Mutating a nanobody against a tetracycline repressor-like protein

The target was a tetracycline repressor-like C-terminal domain-containing protein from Cellulomonas uda. The site lay on its helices, where hydrophobic side chains were interspersed with acidic and basic ones.

Target sequence: MTRARLDVASVTAWWRVFLTKPGHVDQLDAIGGPRRAHRLADQIRVVAVNAEGPTAATQLRAAGEALLVSAWLRATRRGAPGGAPTPPVGFDVAVTALAGLYLIDEAFRLIAEGSTRDTS

Starting nanobody (VHH) sequence: EVQLQASGGGLVQAGGSLRLSCAASGRTSRIFTMAWFRQAPGKEREFVTAIRWYIGIASYTDSVKGRFTISRDNAKNTVYLEMNSLKPEDTAVYYCATSTRGFLGFKYSEGDMDYWGQGTQVTVSS

Folding the sequences together gives this model.
């Protein structure tokens, strides 16, 4: 039994390709996927960021990466080769990945905002 | 808080190409999304395309898919709109806009935008 080594950068790249295909964007949009992902990301943001932990950006990035990995594992569990199901069979998985990217996007924004303040 | 400057418009023949630029200044760290809208004579302003500022996911209205490409250069705080295979129907004033609110979707309405640039005229002759 081969244990696949997860590389978060590779998983993130895979989701970016998946989510930029026009047909996938349209299907996710049609079911309210982005709004559902935003709602999930907001819920996670509230519980994931701890004043006693690392920076907010670090904690959001970690939470976002965990969602991307979790979604990727779920997407590949169903016999991924030749298992390209039609919507809605991937909806919760894709929504989870979108929420992960949202949290990572927020983390990058916080880092950029901190850099701007340091220079002014 | 965010200032936007659109440029690159002009007159081209049908089938031609143009590249628009939208430069952002001010509190650009607050940007989540940069978008292009357009307003043809006698029509309401409509969504054309958008790109997520940090993660680079782009979306397009159906009428421009395959012809228009949005891209970003975060080091220059600038987005570009490459317009190819232009049609007379693409004639409009093109506006760039930004949303500083979270990830709401792939397509946007005017009400989703927080800051607007000056328009740049694109005219496609037959």
């Amino acid at each position: 039994m081969t244990r696949a080594r997860l590389d978060v950068a590779s998983v993130t790249a895979w989701w970016r390709v998946f989510l930029t295909k026009p047909g996938h964007v349209d299907q996710l949009d049609a079911i309210g996927g982005p709004r559902r992902a935003h709602r999930l990301a907001d819920q996670i943001r509230v519980v994931a960021v701890n004043a006693e932990g690392p920076t907010a950006a670090t904690q959001l990035r970690a939470a976002g990466e965990a969602l991307l990995v979790s979604a990727w594992l779920r997407a590949t569990r169903r016999g991924a080769p030749g298992g390209a199901p039609t919507p809605p069979v991937g909806f919760d998985v894709a929504v989870t990945a979108l929420a992960g990217l949202y949290l990572i996007d927020e983390a990058f924004r916080l880092i950029a905002e901190g850099s701007t303040r340091d220079t002014s | 808080e965010v200032q936007l400057q659109a440029s690159g418009g002009g007159l081209v023949q049908a089938g031609g190409s143009l590249r628009l630029s939208c430069a952002a200044s001010g509190r650009t760290s607050r940007i989540f999304t940069m978008a292009w809208f357009r307003q043809a004579p006698g029509k309401e302003r409509e969504f054309v395309t958008a790109i997520r500022w940090y993660i680079g996911i782009a979306s397009y209205t159906d009428s421009v898919k395959g012809r228009f490409t949005i891209s970003r250069d975060n080091a220059k705080n600038t987005v570009y709109l490459e317009m190819n295979s232009l049609k007379p129907e693409d004639t409009a004033v093109y506006y760039c806009a930004t949303s500083t609110r979270g990830f709401l979707g792939f397509k946007y309405s005017e009400g989703d935008m927080d800051y607007w640039g000056q328009g740049t005229q694109v005219t496609v002759s037959s």

Residues are numbered sequentially along each chain, not by an antibody scheme. Every structure was predicted, and every change in binding was computed from those structures rather than measured. Each mutant was made from, and compared with, the best design so far, called the incumbent. Mutated residues always belong to the nanobody, whose binding loops are CDR1, CDR2 and CDR3.

The first mutant combined R30S in CDR1 with R52E in CDR2. R30 had only grazed target R109, whereas R52 formed a salt bridge with target D105. Predicted binding was reduced, and the mutant could not be placed reliably on the target. Facing an aspartate with a glutamate probably turned attraction into repulsion, although R30S may have contributed.

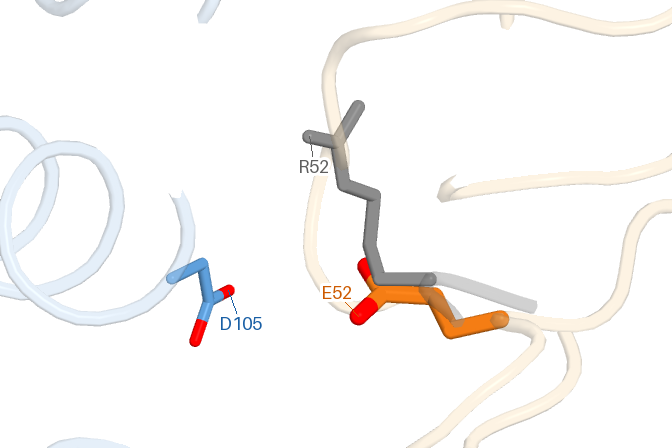
R52E beside target D105, with the old side chain in gray, the new one in orange and target residues in blue. In every panel, a dashed line is a polar contact in that particular model; the description keeps to bonds found in a majority of the models.

R52G was then paired with G102D, replacing the partner of target D105 and a CDR3 glycine that brushed target Y102. This mutant was expected to be a weaker binder. Its binding geometry was uncertain, but glycine cannot form a salt bridge, and the added aspartate may have been unwelcome near an acidic part of the target.

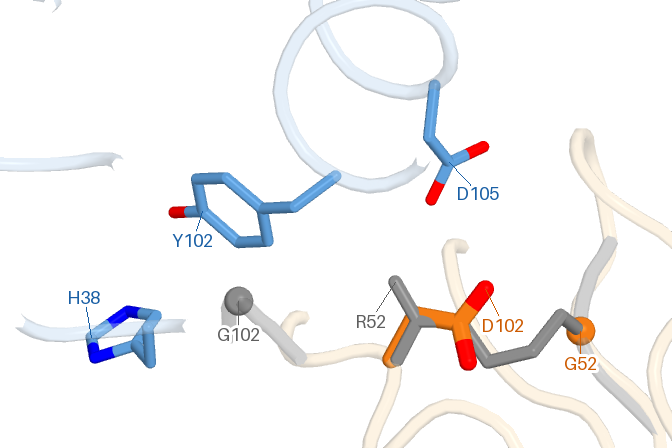
G102D and R52G laid onto the incumbent's pose, with target H38, Y102 and D105.

I57E changed a CDR2 isoleucine that rested against target T20. The mutation was predicted to be deleterious, and no dependable model of the complex emerged. A likely reason is that a carboxylate in a packing position gives up its surrounding water without gaining a charged partner.

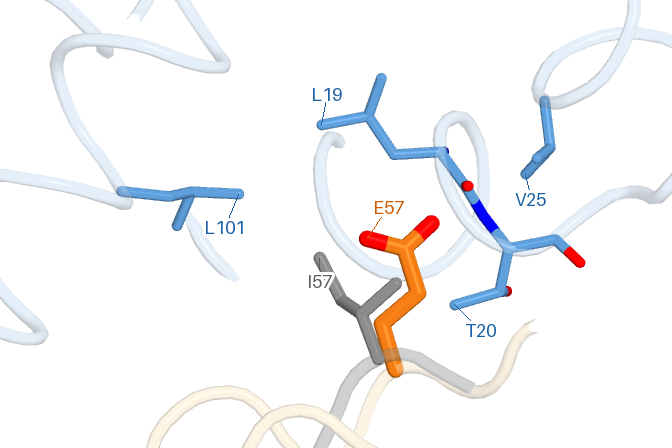
I57E laid onto the incumbent's pose, with target L19, T20, V25 and L101.

G105R put an arginine in CDR3 where glycine had made glancing contact with target P34. Predicted binding was improved, and this mutant became the incumbent. The arginine also just skimmed P34, but its nanobody neighbour L104 now packed against target L98. Because glycine is unusually flexible, replacing it may have helped by settling the loop into a more useful shape.

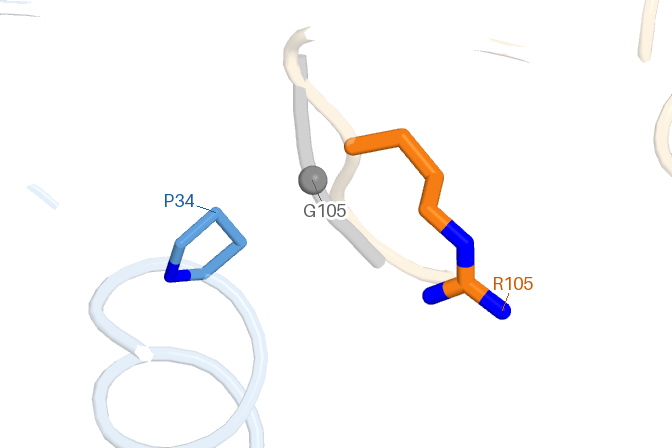
G105R next to target P34.

Y54R and I55W altered adjacent CDR2 residues. In the incumbent, Y54 lay against target D105, F108, R109 and A112, while I55 contacted target L101, I104 and D105 and made a backbone hydrogen bond to target R16. The result was expected to be a much stronger binder, and both mutations were carried forward. R54 kept contact with F108 and formed a salt bridge with D105. W55 packed against R16, L101 and I104 and hydrogen-bonded to the backbone of L101, while nanobody I57 shifted from target L101 to L19. Both new side chains can combine packing with a polar bond, which plausibly suited this mixed surface, but the pairing left their shares of the gain unknown.

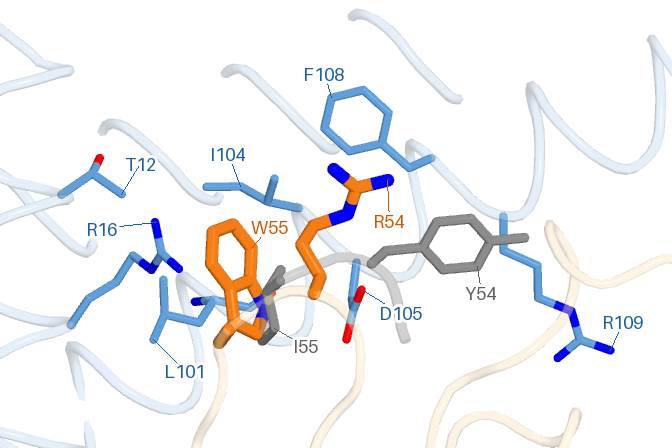
I55W and Y54R among target T12, R16, L101, I104, D105, F108 and R109.

The next mutant carried R52H and F106M. R52 was still paired with target D105, and F106 in CDR3 sat against target V25, L28, D29 and P34. Predicted binding was greatly reduced. Histidine touched D105 without a salt bridge, and methionine lost L28. Histidine is shorter than arginine and mostly uncharged, and methionine lacks a broad, rigid ring, so either mutation could have been costly.

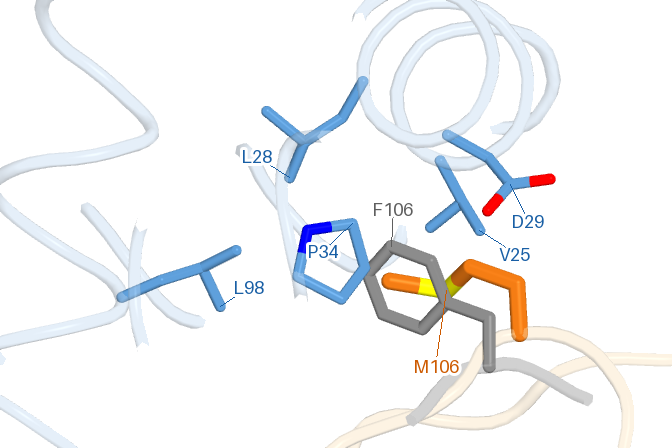
F106M with target V25, L28, D29, P34 and L98.

F103H exchanged one ring for another at a CDR3 position in light contact with target H38. It was predicted to be neutral, so the incumbent stayed. The histidine packed against H38, the backbone of nanobody L104 hydrogen-bonded to that same residue, and nanobody W55 gained contact with target T12 and a hydrogen bond to target D105. Extra contacts need not bring a net gain, perhaps because new hydrogen bonds replace ones made with water.

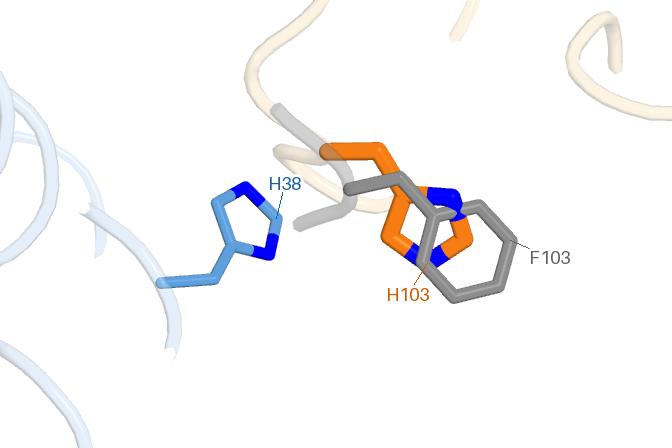
F103H beside target H38.

R27Q removed a positive charge from CDR1, where the arginine had just reached target T116. Predicted binding was essentially unchanged, and the mutation was not kept. Glutamine made no lasting contact with the target, suggesting that this peripheral position contributed little.

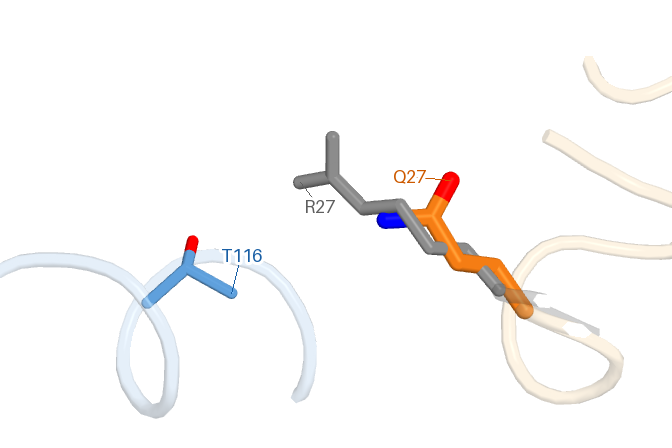
R27Q with target T116.

G102A added a methyl group to the CDR3 glycine that skirted target H38, Y102 and E106. This mutant was expected to be a weaker binder. Alanine had no consistent target contact, so the contacts did not explain the loss. The loop may have needed a backbone conformation, or a close fit, that glycine allows more easily.

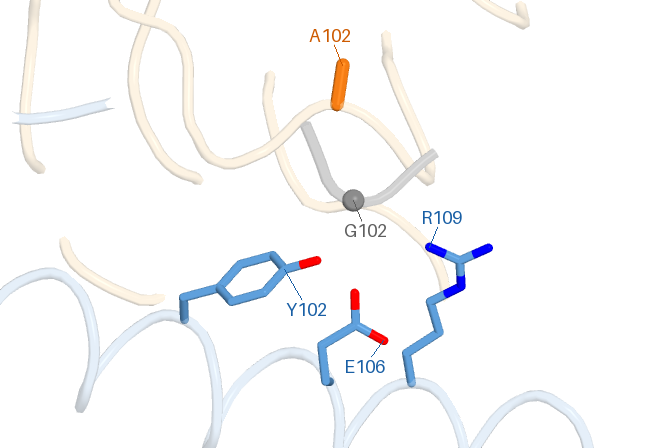
G102A with target Y102, E106 and R109.

R30S was tried again, now with F103V. R30 had been close to the like-charged target R109, and F103 lightly touched target H38. Together the mutations were predicted to be strongly deleterious, and the complex could not be modelled with confidence. Any relief of charge repulsion was apparently outweighed. Since histidine had been tolerated at nanobody position 103, a ring may have mattered there, but the effect of R30S was not separated out.

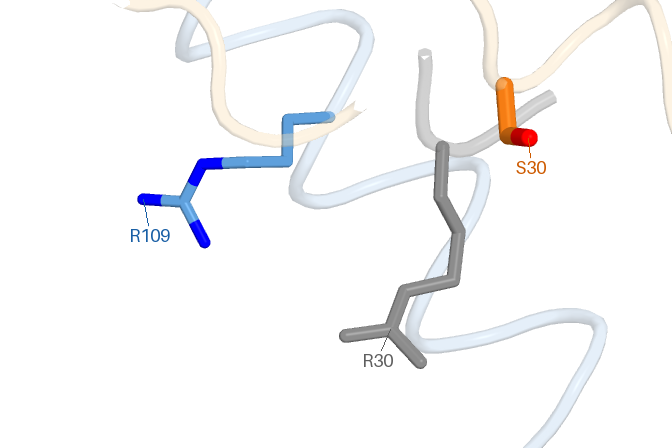
R30S near target R109.

G56A and I57L were two conservative mutations in CDR2, where G56 grazed target T20 and I57 leaned on target L19. Predicted binding was reduced. Alanine brushed target R16, leucine retained L19, and nanobody K107 even gained a salt bridge with target D29. These contacts offered no clear cause, though an added methyl or altered branching could have strained the loop.

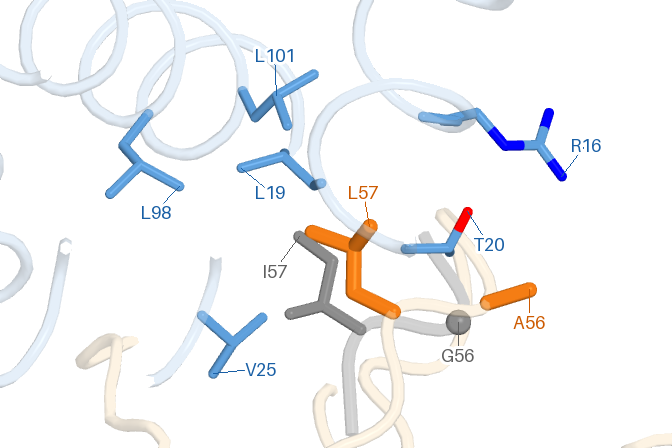
I57L and G56A with target R16, L19, T20, V25, L98 and L101.

W55F and F106Y changed an aromatic residue in each of two loops. W55 had packed against target R16, L101 and I104 and bonded to the L101 backbone, while F106 covered target V25, L28, D29 and P34. The double mutant was expected to be a much weaker binder, and it had no trustworthy pose. Phenylalanine lacks tryptophan's ring NH and some of its surface, while tyrosine adds a hydroxyl that needs room and a partner. Either might have disturbed the fit.

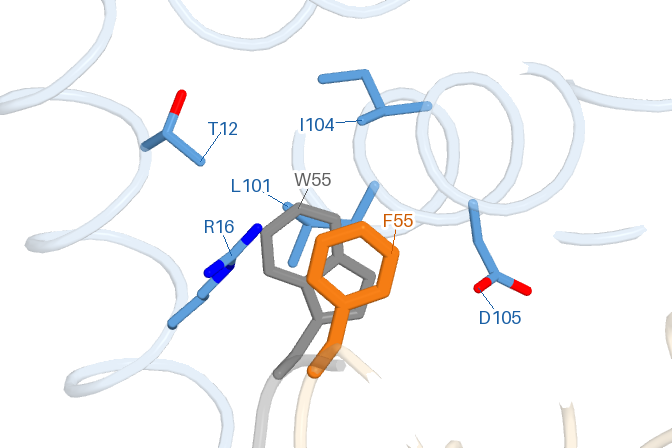
W55F with target T12, R16, L101, I104 and D105.

S59N enlarged a CDR2 serine that made only marginal contact with target V25. Predicted binding was sharply reduced, with no reliable placement of the nanobody. The amide may have been too bulky, or the serine may have supported the loop's shape. A residue with little target contact was therefore not necessarily free to change.

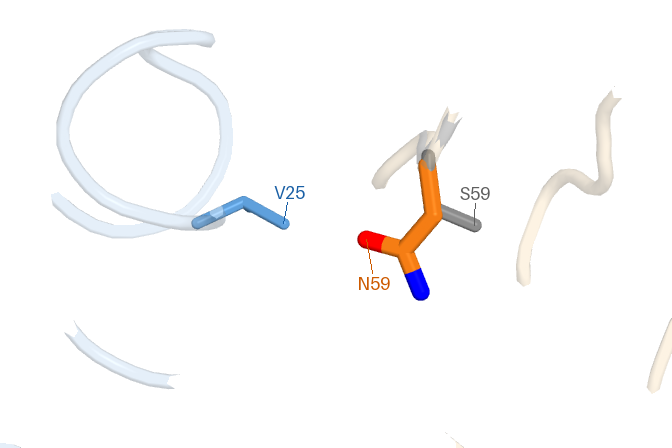
S59N laid onto the incumbent's pose, beside target V25.

F32S came together with F106W. F32 in CDR1 had rested on target D105 and R109, and F106 occupied the patch formed by target V25, L28, D29 and P34. The pair was predicted to be highly deleterious. Of those contacts, serine retained only R109 and tryptophan only P34. The larger ring seemed unable to sit where phenylalanine had, although the loss of packing in CDR1 could also have mattered.

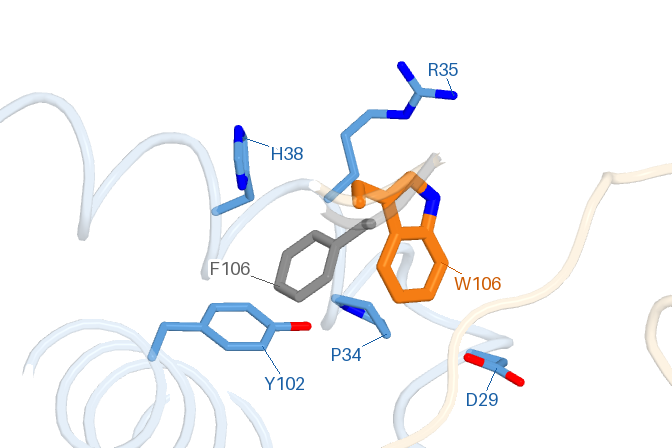
F106W with the incumbent laid onto the mutant's pose, showing target D29, P34, R35, H38 and Y102.

Another mutant joined R27Q with R54Q. R27 had scarcely touched target T116, whereas R54 packed against target F108 and D105 and formed a salt bridge with the latter. Predicted binding was greatly reduced. Q54 kept F108 but lost D105, and the hydrogen bond from nanobody W55 moved from the target L101 backbone to D105. Because R27Q alone had been neutral, R54Q was the likely cause, which suggested that the positive charge at position 54 mattered.

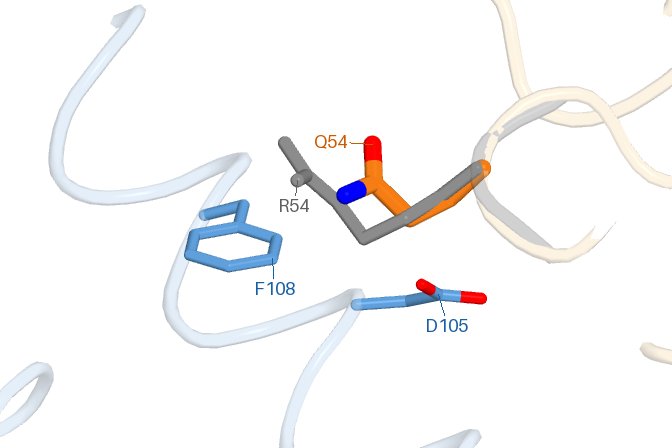
R54Q with target D105 and F108.

G102Y placed a large ring at the CDR3 glycine bordering target H38, Y102 and E106. The mutant was expected to be a far weaker binder, and its pose was unresolved. Alanine had also been unfavorable here, as had the double mutant containing aspartate, all consistent with a position that accommodated side chains poorly.

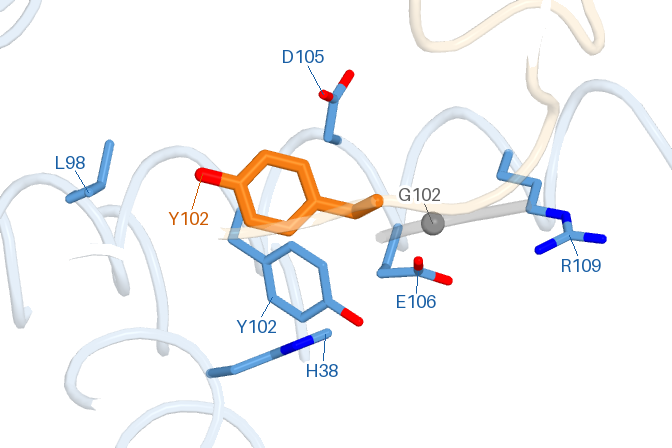
G102Y laid onto the incumbent's pose, with target H38, L98, Y102, D105, E106 and R109.

F106Y was tested alone, adding a hydroxyl to the ring that lay against target V25, L28, D29 and P34. It was predicted to be strongly deleterious and gave no convincing complex. This mutation was enough to account for the earlier result with W55F, leaving the effect of W55F unknown. With the methionine and tryptophan double mutants, it pointed to a patch matched to the size and nonpolar character of phenylalanine.

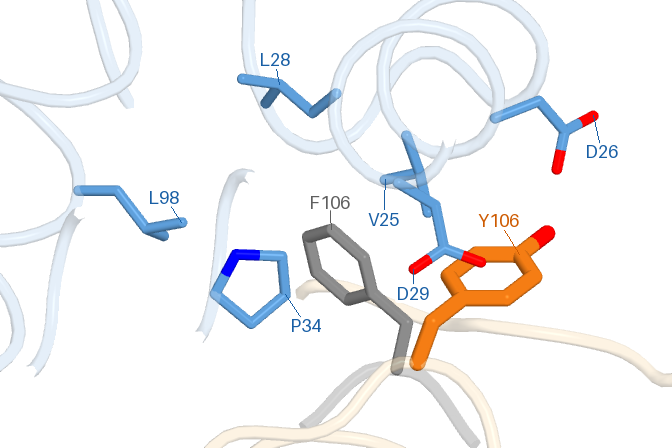
F106Y laid onto the incumbent's pose, with target V25, D26, L28, D29, P34 and L98.

S99A and L104P both fell in CDR3. S99 had no persistent target contact, while L104 packed against target P34, L98 and Y102. Predicted binding was improved, and the mutant became the incumbent. A99 likewise made no steady contact, and P104 retained only Y102. Nanobody W55 gained target T12 and traded its bond to the target L101 backbone for one to D105, while nanobody F32 lost its packing. The contacts did not readily explain the gain. Proline restricts the backbone and may have held the loop in a binding shape, but S99A could equally have helped.

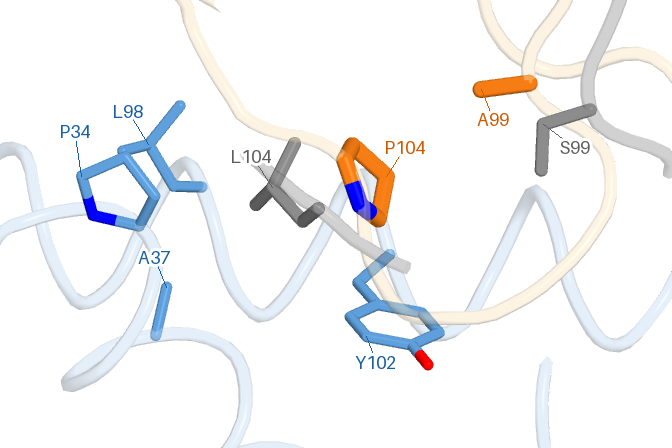
L104P and S99A with target P34, A37, L98 and Y102.

That mutant was the best design overall. It carried Y54R, I55W, S99A, L104P and G105R, had a confidently predicted interface, and was expected to be a much stronger binder than the starting nanobody.

Final sequence: EVQLQASGGGLVQAGGSLRLSCAASGRTSRIFTMAWFRQAPGKEREFVTAIRWRWGIASYTDSVKGRFTISRDNAKNTVYLEMNSLKPEDTAVYYCATATRGFPRFKYSEGDMDYWGQGTQVTVSS

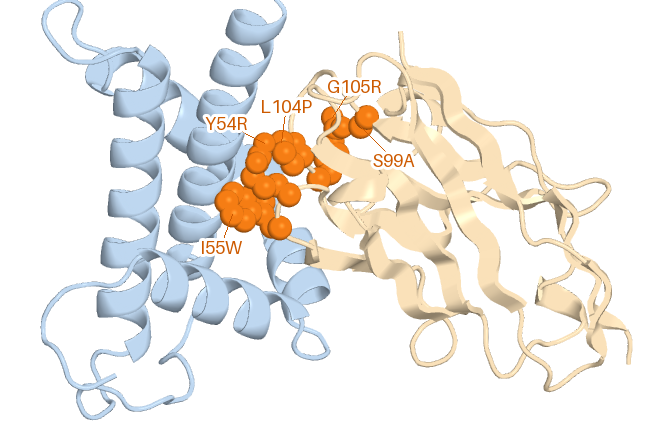
The whole final complex, with the target in pale blue, the nanobody in pale orange and side chains that differ from the start as orange spheres.

Against this target, the predictions favored a CDR2 with arginines at positions 52 and 54, both paired with target D105. Beside them they favored tryptophan at 55, packing against target T12, L101 and I104 while donating a hydrogen bond, and isoleucine at 57 against target L19. In CDR3 they favored phenylalanine at 106, seated among target V25, L28, D29, P34 and L98, and accepted either phenylalanine or histidine at 103, beside target H38. Arginine at nanobody position 105 and the combination of alanine at 99 with proline at 104 were also preferred, possibly for their effect on loop shape. Nanobody K65 and K107 formed salt bridges with target D26, although neither was tested by mutation.

The predictions disfavored nanobody mutants that lost the positive charge at 52 or 54, put an acid at 57, enlarged S59, gave G102 a side chain, or replaced F106, even with another aromatic residue.